# Reading a minibinder's interface with an Hpt domain

The surface this binder covers is mostly helical, with exposed leucine, phenylalanine and methionine side chains lying among serines, threonines and charged residues. It belongs to an Hpt domain-containing protein from Agromyces atrinae. Our 92-residue minibinder meets it mainly through its first two helices.

Target sequence: MSASTDTLDVQALARLHVDLGCDTRALRRFVDDFVALWPTRKARLVAAVDAHDTDEVTVVLLSIGSTSTMAGAAALAESCDELLREAENLSGTKLVRLAATGDMCCRELRGYVEERYAAAS

Starting binder: MKSEKLRIAAAFDAAFGSFFSVLDDLSPEEFILYFKAFFRHQKRRFGKDRKNRELIRQVFETILKRYKRLLGDEEADDLRRFMDRTMDDDDR

A model of the two together, with the target as the first chain:
């Protein structure tokens, strides 16, 4: 689970590239947008848990999970799936872990895309 | 209030809307690419259930109407045909 190949699903990212019409610029933009939105989604989740708003927690976890699956942030998507099974009983420890996983996924995604999908122009 | 339908609709709207609401001058070409990629993905993930297919279609129609200023009528109709064709391929 902690291995770098378990962090990213590079086949999902390759599928996204195809779905974007094999447009490398569009792929890089999608990943940049995903990474840029992560702090907002993280804050929204924390706020929903603090408010004990289980419906909002579910919506935010589904949003993070769906876009993570598309972008190949597999560890984050898995963390979202785990927390969805426990949405009514989320602890601060589980939130901190999900946040750390998301931070790691964003760093690795950005690095992978820059290395693998750079300079194709 | 916790129906799977509500959850899927909210997740699609939150995920897709945030990409477009940040990009004021998104080109029509970029919009079309993102729209198709999101649609294919959500159908792949949730499209086995007919109720989910109807919900996906409704969500993406709402997105299309929200961004109609980006597209001409012909491009919008092309995307509607894309959605219909993509949904029907799995039923055939």
């Amino acid at each position: 689970m902690s291995a770098s190949t378990d962090t990213l699903d590079v086949q999902a990212l390759a599928r996204l590239h195809v779905d974007l019409g094999c447009d490398t610029r569009a792929l890089r933009r999608f990943v940049d947008d995903f990474v840029a939105l992560w702090p907002t989604r993280k804050a929204r989740l924390v706020a929903a848990v603090d408010a004990h708003d289980t419906d909002e927690v579910t919506v935010v976890l589904l949003s993070i999970g769906s876009t993570s699956t598309m972008a190949g942030a597999a560890a984050l998507a898995e963390s979202c799936d785990e927390l969805l099974r426990e949405a009514e009983n989320l602890s601060g420890t589980k939130l901190v872990r999900l946040a750390a996983t998301g931070d790691m996924c964003c760093r690795e995604l950005r690095g992978y895309v820059e290395e693998r999908y750079a300079a194709a122009s | 209030m916790k129906s799977e339908k509500l959850r899927i609709a909210a997740a699609f709207d939150a995920a897709f809307g945030s990409f477009f609401s940040v990009l004021d001058d998104l080109s029509p070409e970029e919009f079309i690419l993102y729209f198709k990629a999101f649609f294919r993905h959500q159908k792949r993930r949730f499209g086995k259930d007919r109720k989910n297919r109807e919900l996906i279609r409704q969500v993406f129609e709402t997105i299309l109407k929200r961004y109609k200023r980006l597209l001409g009528d012909e491009e919008a109709d092309d995307l509607r045909r894309f959605m219909d064709r993509t949904m029907d391929d799995d039923d055939r």

Every structure here is a computer model, and every effect on binding is predicted from those models rather than measured. Each trial makes replacements in the current lead, initially the starting binder, and is compared with it.

## 1. A37D

Binder A37, in helix 2, rests against target D19 and L20. Would A37D be predicted to mature affinity?

Result: No, predicted affinity erodes sharply. The model cannot place this binder with confidence, so there are no new contacts to read. A carboxylate beside the target's acidic D19 and nonpolar L20 probably suits neither neighbor.

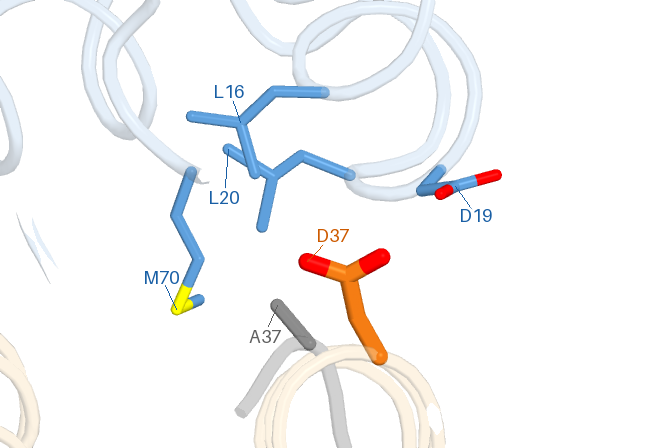
Binder A37D near target L16, D19, L20 and M70, with the old side chain gray, the new one orange and target residues blue. Here and below, any dashes link polar atoms that lie close in one sampled model; the text follows the consensus of the predictions, so the two can differ.

## 2. M1S/T86V

Binder M1, at the chain's start, and T86, in helix 4, make no lasting target contact. How would you describe the predicted impact of M1S/T86V on binding?

Result: Negligible, most likely. Neither new residue engages the target, which may explain why little changes. Some helix 1 contacts rearrange, with binder K2 gaining a salt bridge to target D55, but the lead stays.

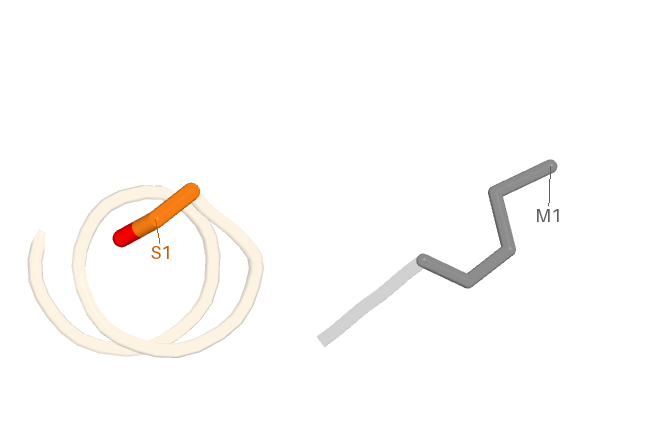
Binder M1S, with the old binder laid onto the new pose and no target residue close enough to draw.

## 3. R7Y/F38Y

Binder R7, in helix 1, lies against target T58 and L62, while F38, in helix 2, meets target F30 and M70. Could R7Y/F38Y give a tighter hold?

Result: No, the predicted hold is looser. The pose shifts, with Y7 keeping only target L62 and Y38 only target M70. The added hydroxyl at 38 may sit poorly in nonpolar surroundings, though either replacement could be responsible.

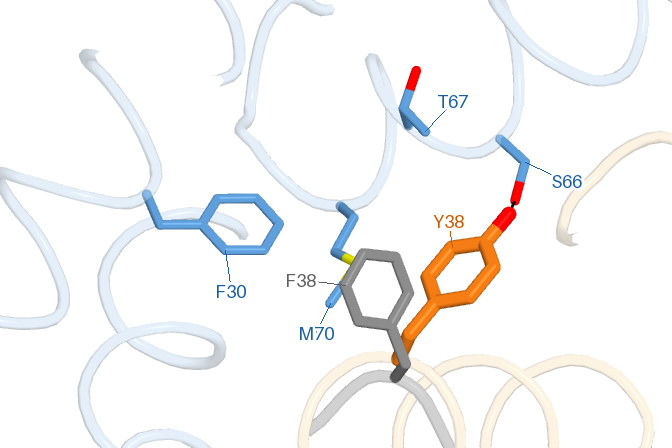
Binder F38Y with target F30, S66, T67 and M70.

## 4. M1N/H41L

Binder M1 has no stable partner, whereas H41, in helix 2, lies against target T69 and M70. Would M1N/H41L count as affinity maturation in the model?

Result: No, modelled affinity falls steeply, and no reliable pose emerges. Since position 1 tolerated serine, suspicion falls on losing the histidine's flat, polar ring, but this pairing cannot prove it.

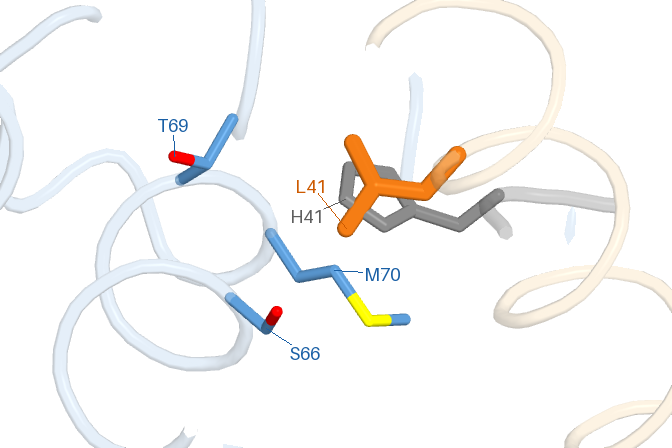
Binder H41L with target S66, T69 and M70.

## 5. Q42I

Binder Q42, in helix 2, hydrogen-bonds to target S66. What impact on binding would you expect from Q42I?

Result: A negligible one, most likely, and the lead is unchanged. Isoleucine makes no steady contact, while binder H41 gains a hydrogen bond to the backbone of target S66. The glutamine's bond appears dispensable, perhaps because its neighbor compensates.

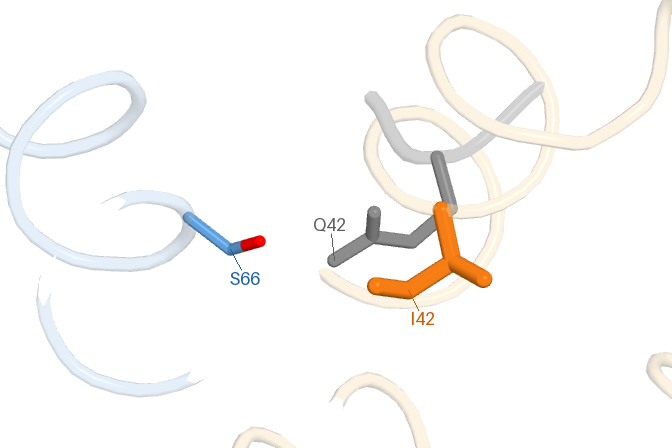
Binder Q42I with target S66.

## 6. A11K/F19L

In binder helix 1, A11 touches target L62, and F19 spreads across target F30, D33, F34 and L37. Could A11K/F19L tighten the binder's grip?

Result: No, the computed grip loosens. K11 finds no lasting partner, and L19 only grazes target R41. Both positions give up packing without gaining anything in exchange, a plausible cause that we cannot divide between them.

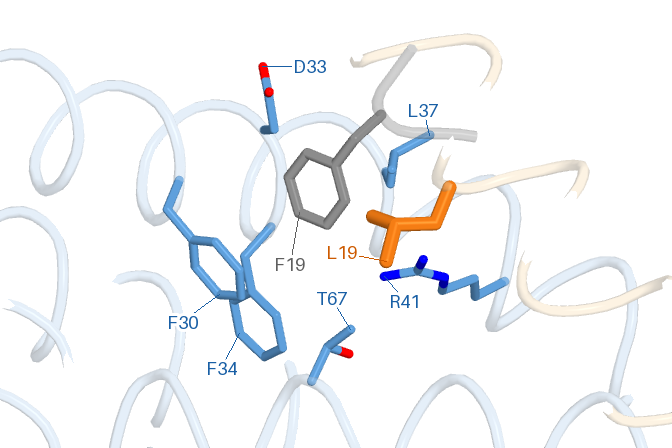
Binder F19L with target F30, D33, F34, L37, R41 and T67.

## 7. L23M/F38M

Binder L23, in the loop between helices 1 and 2, touches target R29, and binder F38 sits against target F30 and M70. Would L23M/F38M be considered affinity-maturing?

Result: Yes, it is predicted to mature affinity, and both replacements enter the current lead. M23 reaches target D33 as well as R29, and M38 keeps both of the phenylalanine's partners. Binder A15 now meets target S63 and binder F16 meets target S66 and T67, although Q42 loses its hydrogen bond. Flexible methionines may let the helices settle more closely, but the credit belongs to the pair.

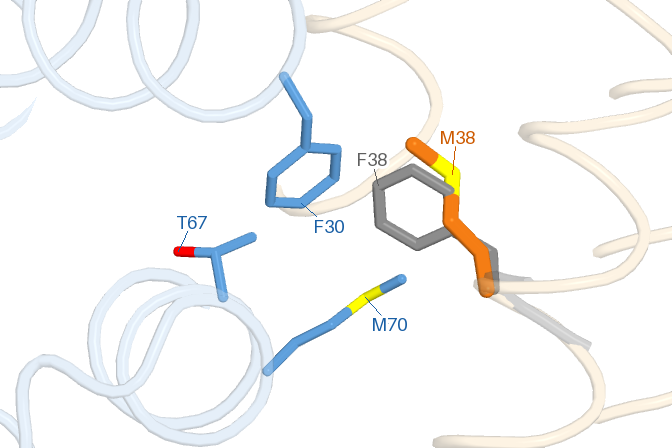
Binder F38M with target F30, T67 and M70.

## 8. M38N

Binder M38 now occupies the spot beside target F30 and M70. How would you describe the impact of M38N on binding?

Result: Strongly negative, the model predicts. N38 keeps target M70 but loses F30, and helix 1 contacts rearrange. Asparagine is probably too short and polar for this patch. Both polar side chains tried here, tyrosine and asparagine, lose touch with target F30.

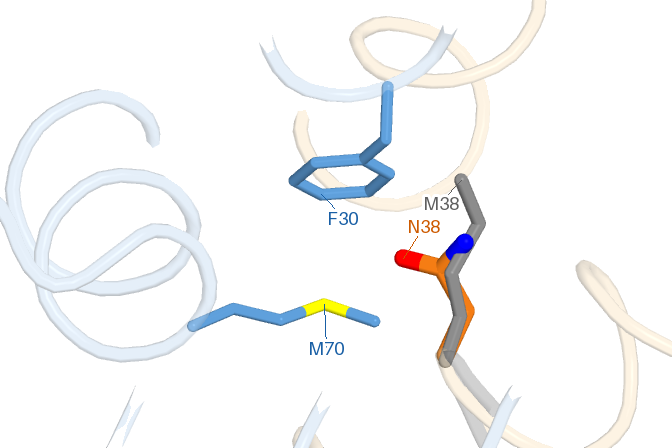
Binder M38N with target F30 and M70.

## 9. A37M

We return to binder A37, close against target D19 and L20. Could A37M give the binder a tighter hold?

Result: No, a much looser hold is predicted. M37 touches target L16, D19 and F30 but leaves L20, and binder Y34 loses target A26 and R29. With both aspartate and methionine faring badly, the likely requirement is smallness: a longer side chain may wedge the helices apart even as it finds new partners.

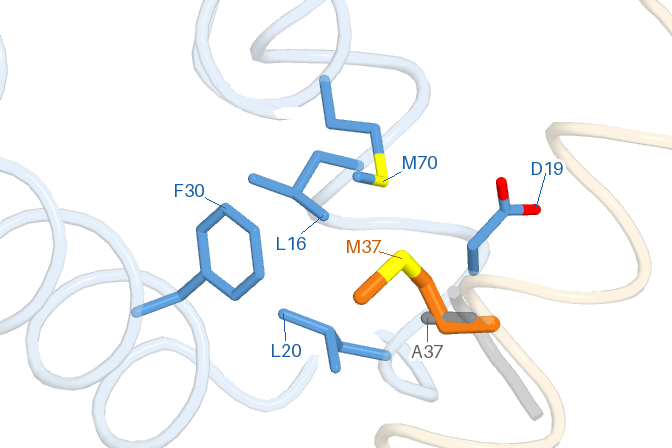
Binder A37M with target L16, D19, L20, F30 and M70.

## 10. L33Y

Binder L33, a turn earlier in helix 2, nestles against target L20. Would L33Y mature affinity?

Result: No, computed affinity drops a long way. The pose is too uncertain to yield contacts. One reasonable guess is that a bulky ring with a hydroxyl cannot fit where two leucines meet.

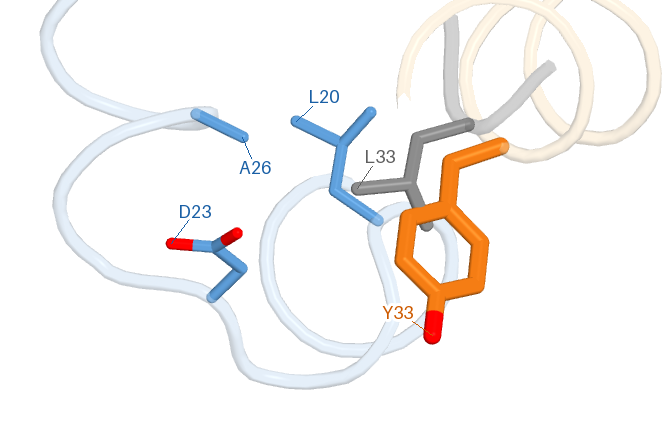
Binder L33Y with target L20, D23 and A26.

## 11. F16M

Binder F16, in helix 1, lies over target S66 and T67. How would you expect F16M to affect binding?

Result: Negatively, most likely. M16 holds no steady contact, and binder M38 slips off target F30. A broad, rigid ring seems to cover these small target side chains better than a flexible chain does.

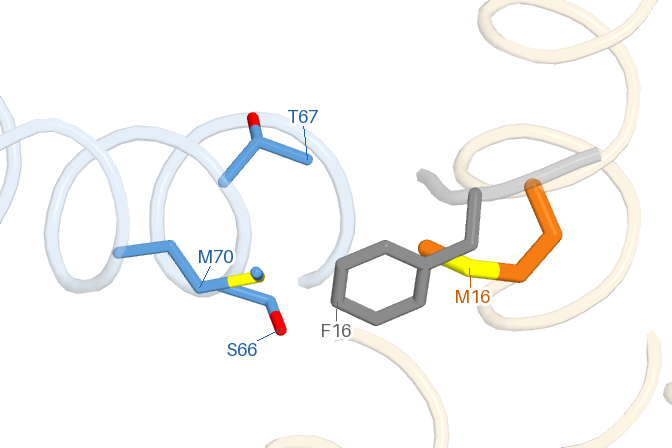
Binder F16M with target S66, T67 and M70.

## 12. A10P

Binder A10, in helix 1, touches target V59. Could A10P tighten the hold on the target?

Result: No, the modelled hold is looser. P10 still touches target V59, but binder R7, A11 and F16 each lose some packing. Proline cannot donate a backbone hydrogen bond, so it may distort the helix at this close approach.

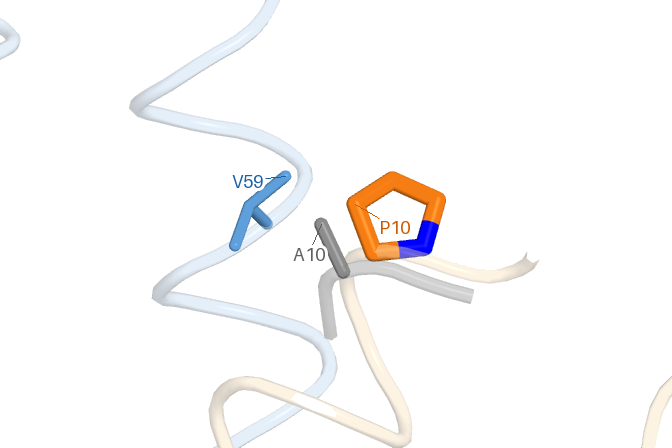
Binder A10P with target V59.

## 13. M23F/H41G

Binder M23 contacts target R29 and D33. Binder H41 lies against target T69 and M70 and hydrogen-bonds to the backbone of target S66. Would M23F/H41G be an affinity-maturing change?

Result: No, it erodes predicted affinity. F23 keeps both partners, whereas G41 merely brushes target M70, and binder F16 loses its packing. Glycine removes the ring and tends to destabilize helices, making it the likelier culprit, though it is not tested alone.

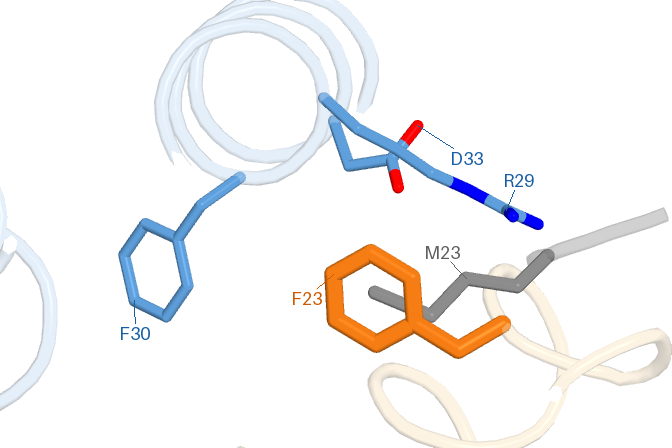
Binder M23F with target R29, F30 and D33.

## 14. A15Q

Binder A15, in helix 1, sits against target S63, and its backbone hydrogen-bonds to target R41. How would you describe the impact of A15Q?

Result: Very negative for predicted binding. Q15 only skims those two target residues, and binder R7, A11 and F16 all shed contacts. Alanine's small size probably lets the backbone come within reach of the target's arginine, an approach glutamine would obstruct.

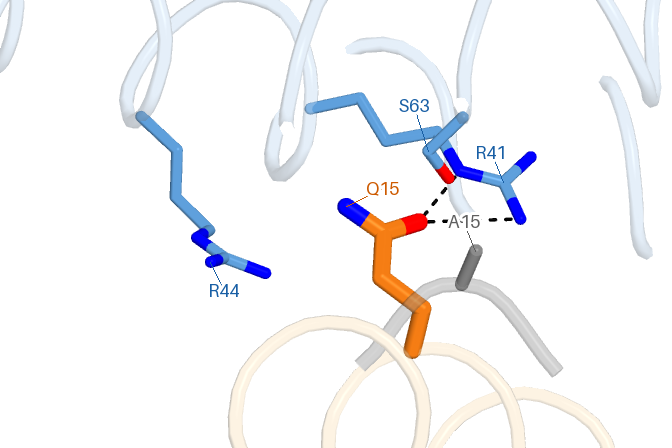
Binder A15Q near target R41, R44 and S63, with the old binder laid onto the new pose.

## 15. A10V

Consider binder A10 again, resting on target V59. Could A10V give a firmer grip?

Result: No, the grip is predicted to weaken. V10 retains target V59, but binder A11 loses it, and binder R7 trades its salt bridge with target D55 for contact with target L62. Valine, like proline, is bulkier than alanine and less comfortable in a helix, so this position seems to prefer a small helix former.

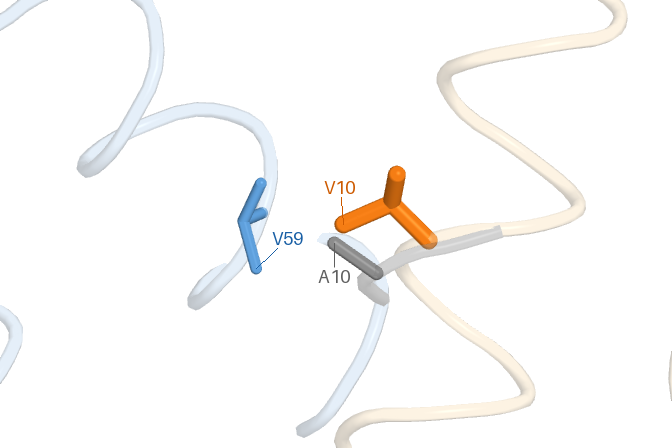
Binder A10V with target V59.

## 16. R7H

In the current lead, binder R7 runs along target D55, T58 and V59 and forms a salt bridge with D55. Would R7H mature affinity?

Result: No, predicted affinity stays flat, and arginine is retained. H7 hydrogen-bonds to target D55 and packs against it and target T58. That polar contact may be an adequate substitute for the salt bridge.

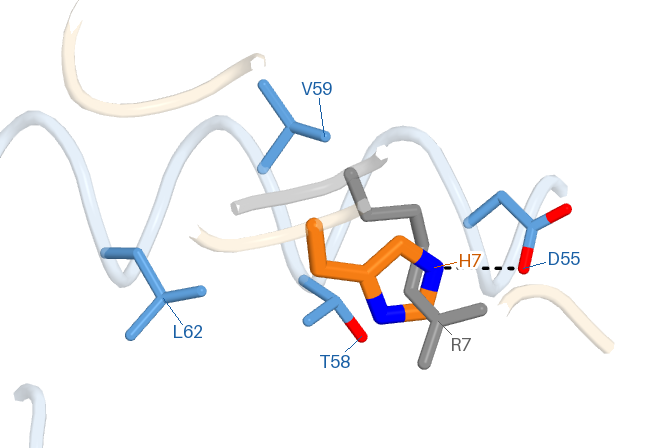
Binder R7H with target D55, T58, V59 and L62.

## 17. S18E

Binder S18, in helix 1, makes only glancing contact with target L37 and R41. What would the impact of S18E on binding be?

Result: Positive, most likely, according to the model, and S18E joins the current lead. E18 only grazes target R41 and R44, so direct contacts do not explain the gain. Longer-range attraction between the glutamate and those arginines is a plausible contributor.

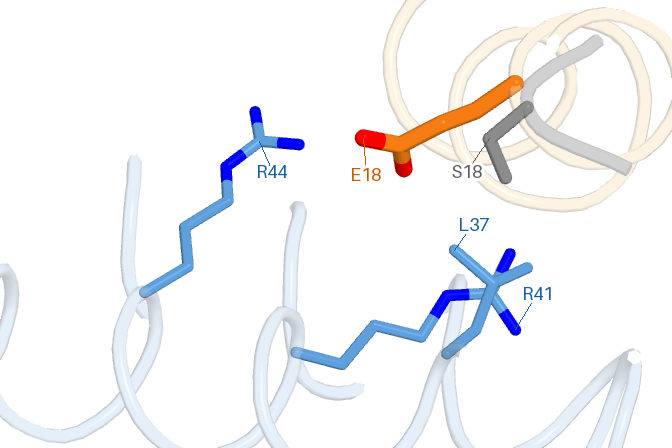
Binder S18E with target L37, R41 and R44.

## 18. F19Q

Binder F19 still covers target F30, D33, F34 and L37. Could F19Q give the binder a tighter hold?

Result: Yes, a tighter hold is predicted, and F19Q is carried forward. Q19 packs against target F30 and D33 and hydrogen-bonds to the backbone of F30. Binder E18 gains a salt bridge to target R41, and binder M23 reaches target F30. The amide seems to repay the lost packing with a bond that neither phenylalanine nor leucine can offer through its side chain.

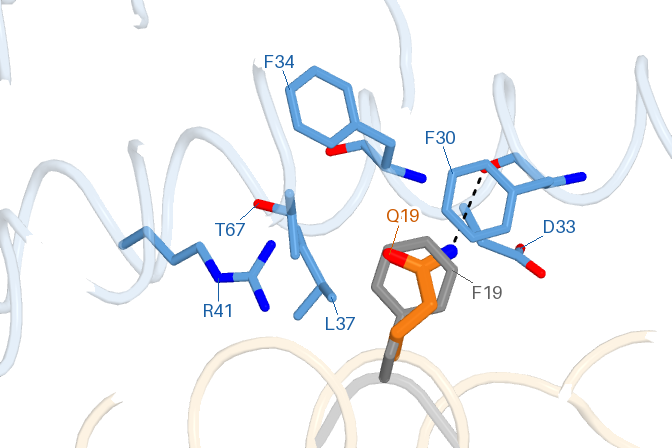
Binder F19Q with target F30, D33, F34, L37, R41 and T67.

## 19. E30L

Binder E30, in helix 2, forms a salt bridge with target R29. Would E30L be considered affinity-maturing?

Result: No, computed affinity erodes. L30 leans on target R29 but cannot pair with its charge, while binder F16 loses target M70 and binder M23 loses target F30. The salt bridge probably helps anchor this end of the interface.

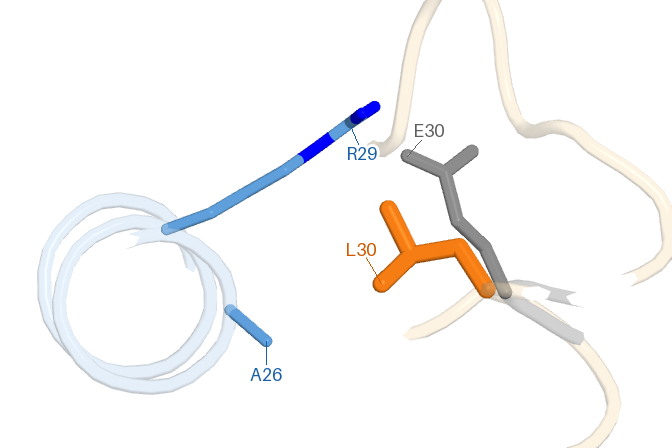
Binder E30L with target A26 and R29.

## What this target wants from a binder

The best design overall comes from trial 18 and carries S18E/F19Q/L23M/F38M. It is predicted to bind far better than the starting binder, with a confidently modelled interface.

Final binder: MKSEKLRIAAAFDAAFGEQFSVMDDLSPEEFILYFKAMFRHQKRRFGKDRKNRELIRQVFETILKRYKRLLGDEEADDLRRFMDRTMDDDDR

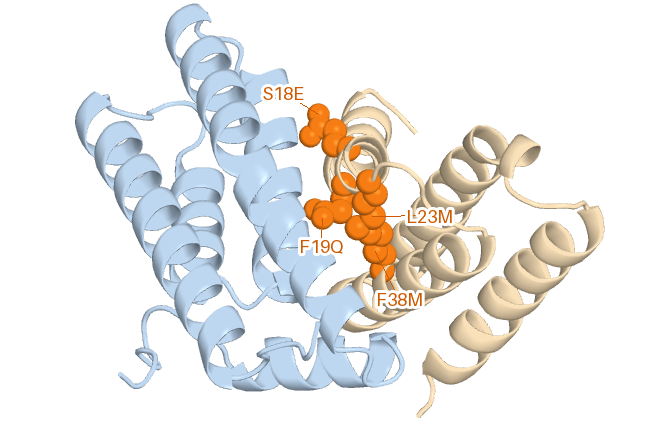
The whole final complex, with the target pale blue, the binder pale orange and side chains that differ from the start shown as orange spheres.

The predictions favor a closely fitted nonpolar center. Binder L33 and A37 cover target L20, and binder M38 spans target F30 and M70. Binder F16 lays its ring over target S66, T67 and M70, with binder H41 nearby on target T69 and M70, though that histidine was only ever replaced alongside another residue. Alanine is favored at binder positions 10, 15 and 37, where room appears scarce.

Around this center, the predictions favor matched polar groups. Binder E18 pairs with target R41 and R44, binder E30 with target R29, and binder Q19 with the backbone of target F30. Either arginine or histidine at binder position 7 serves target D55, while positions 1, 42 and 86 tolerate some change.

On this computed evidence, avoid enlarging those three alanines, putting tyrosine at binder position 33 or a short polar side chain at 38, and removing the ring at 16 or the negative charge at 30.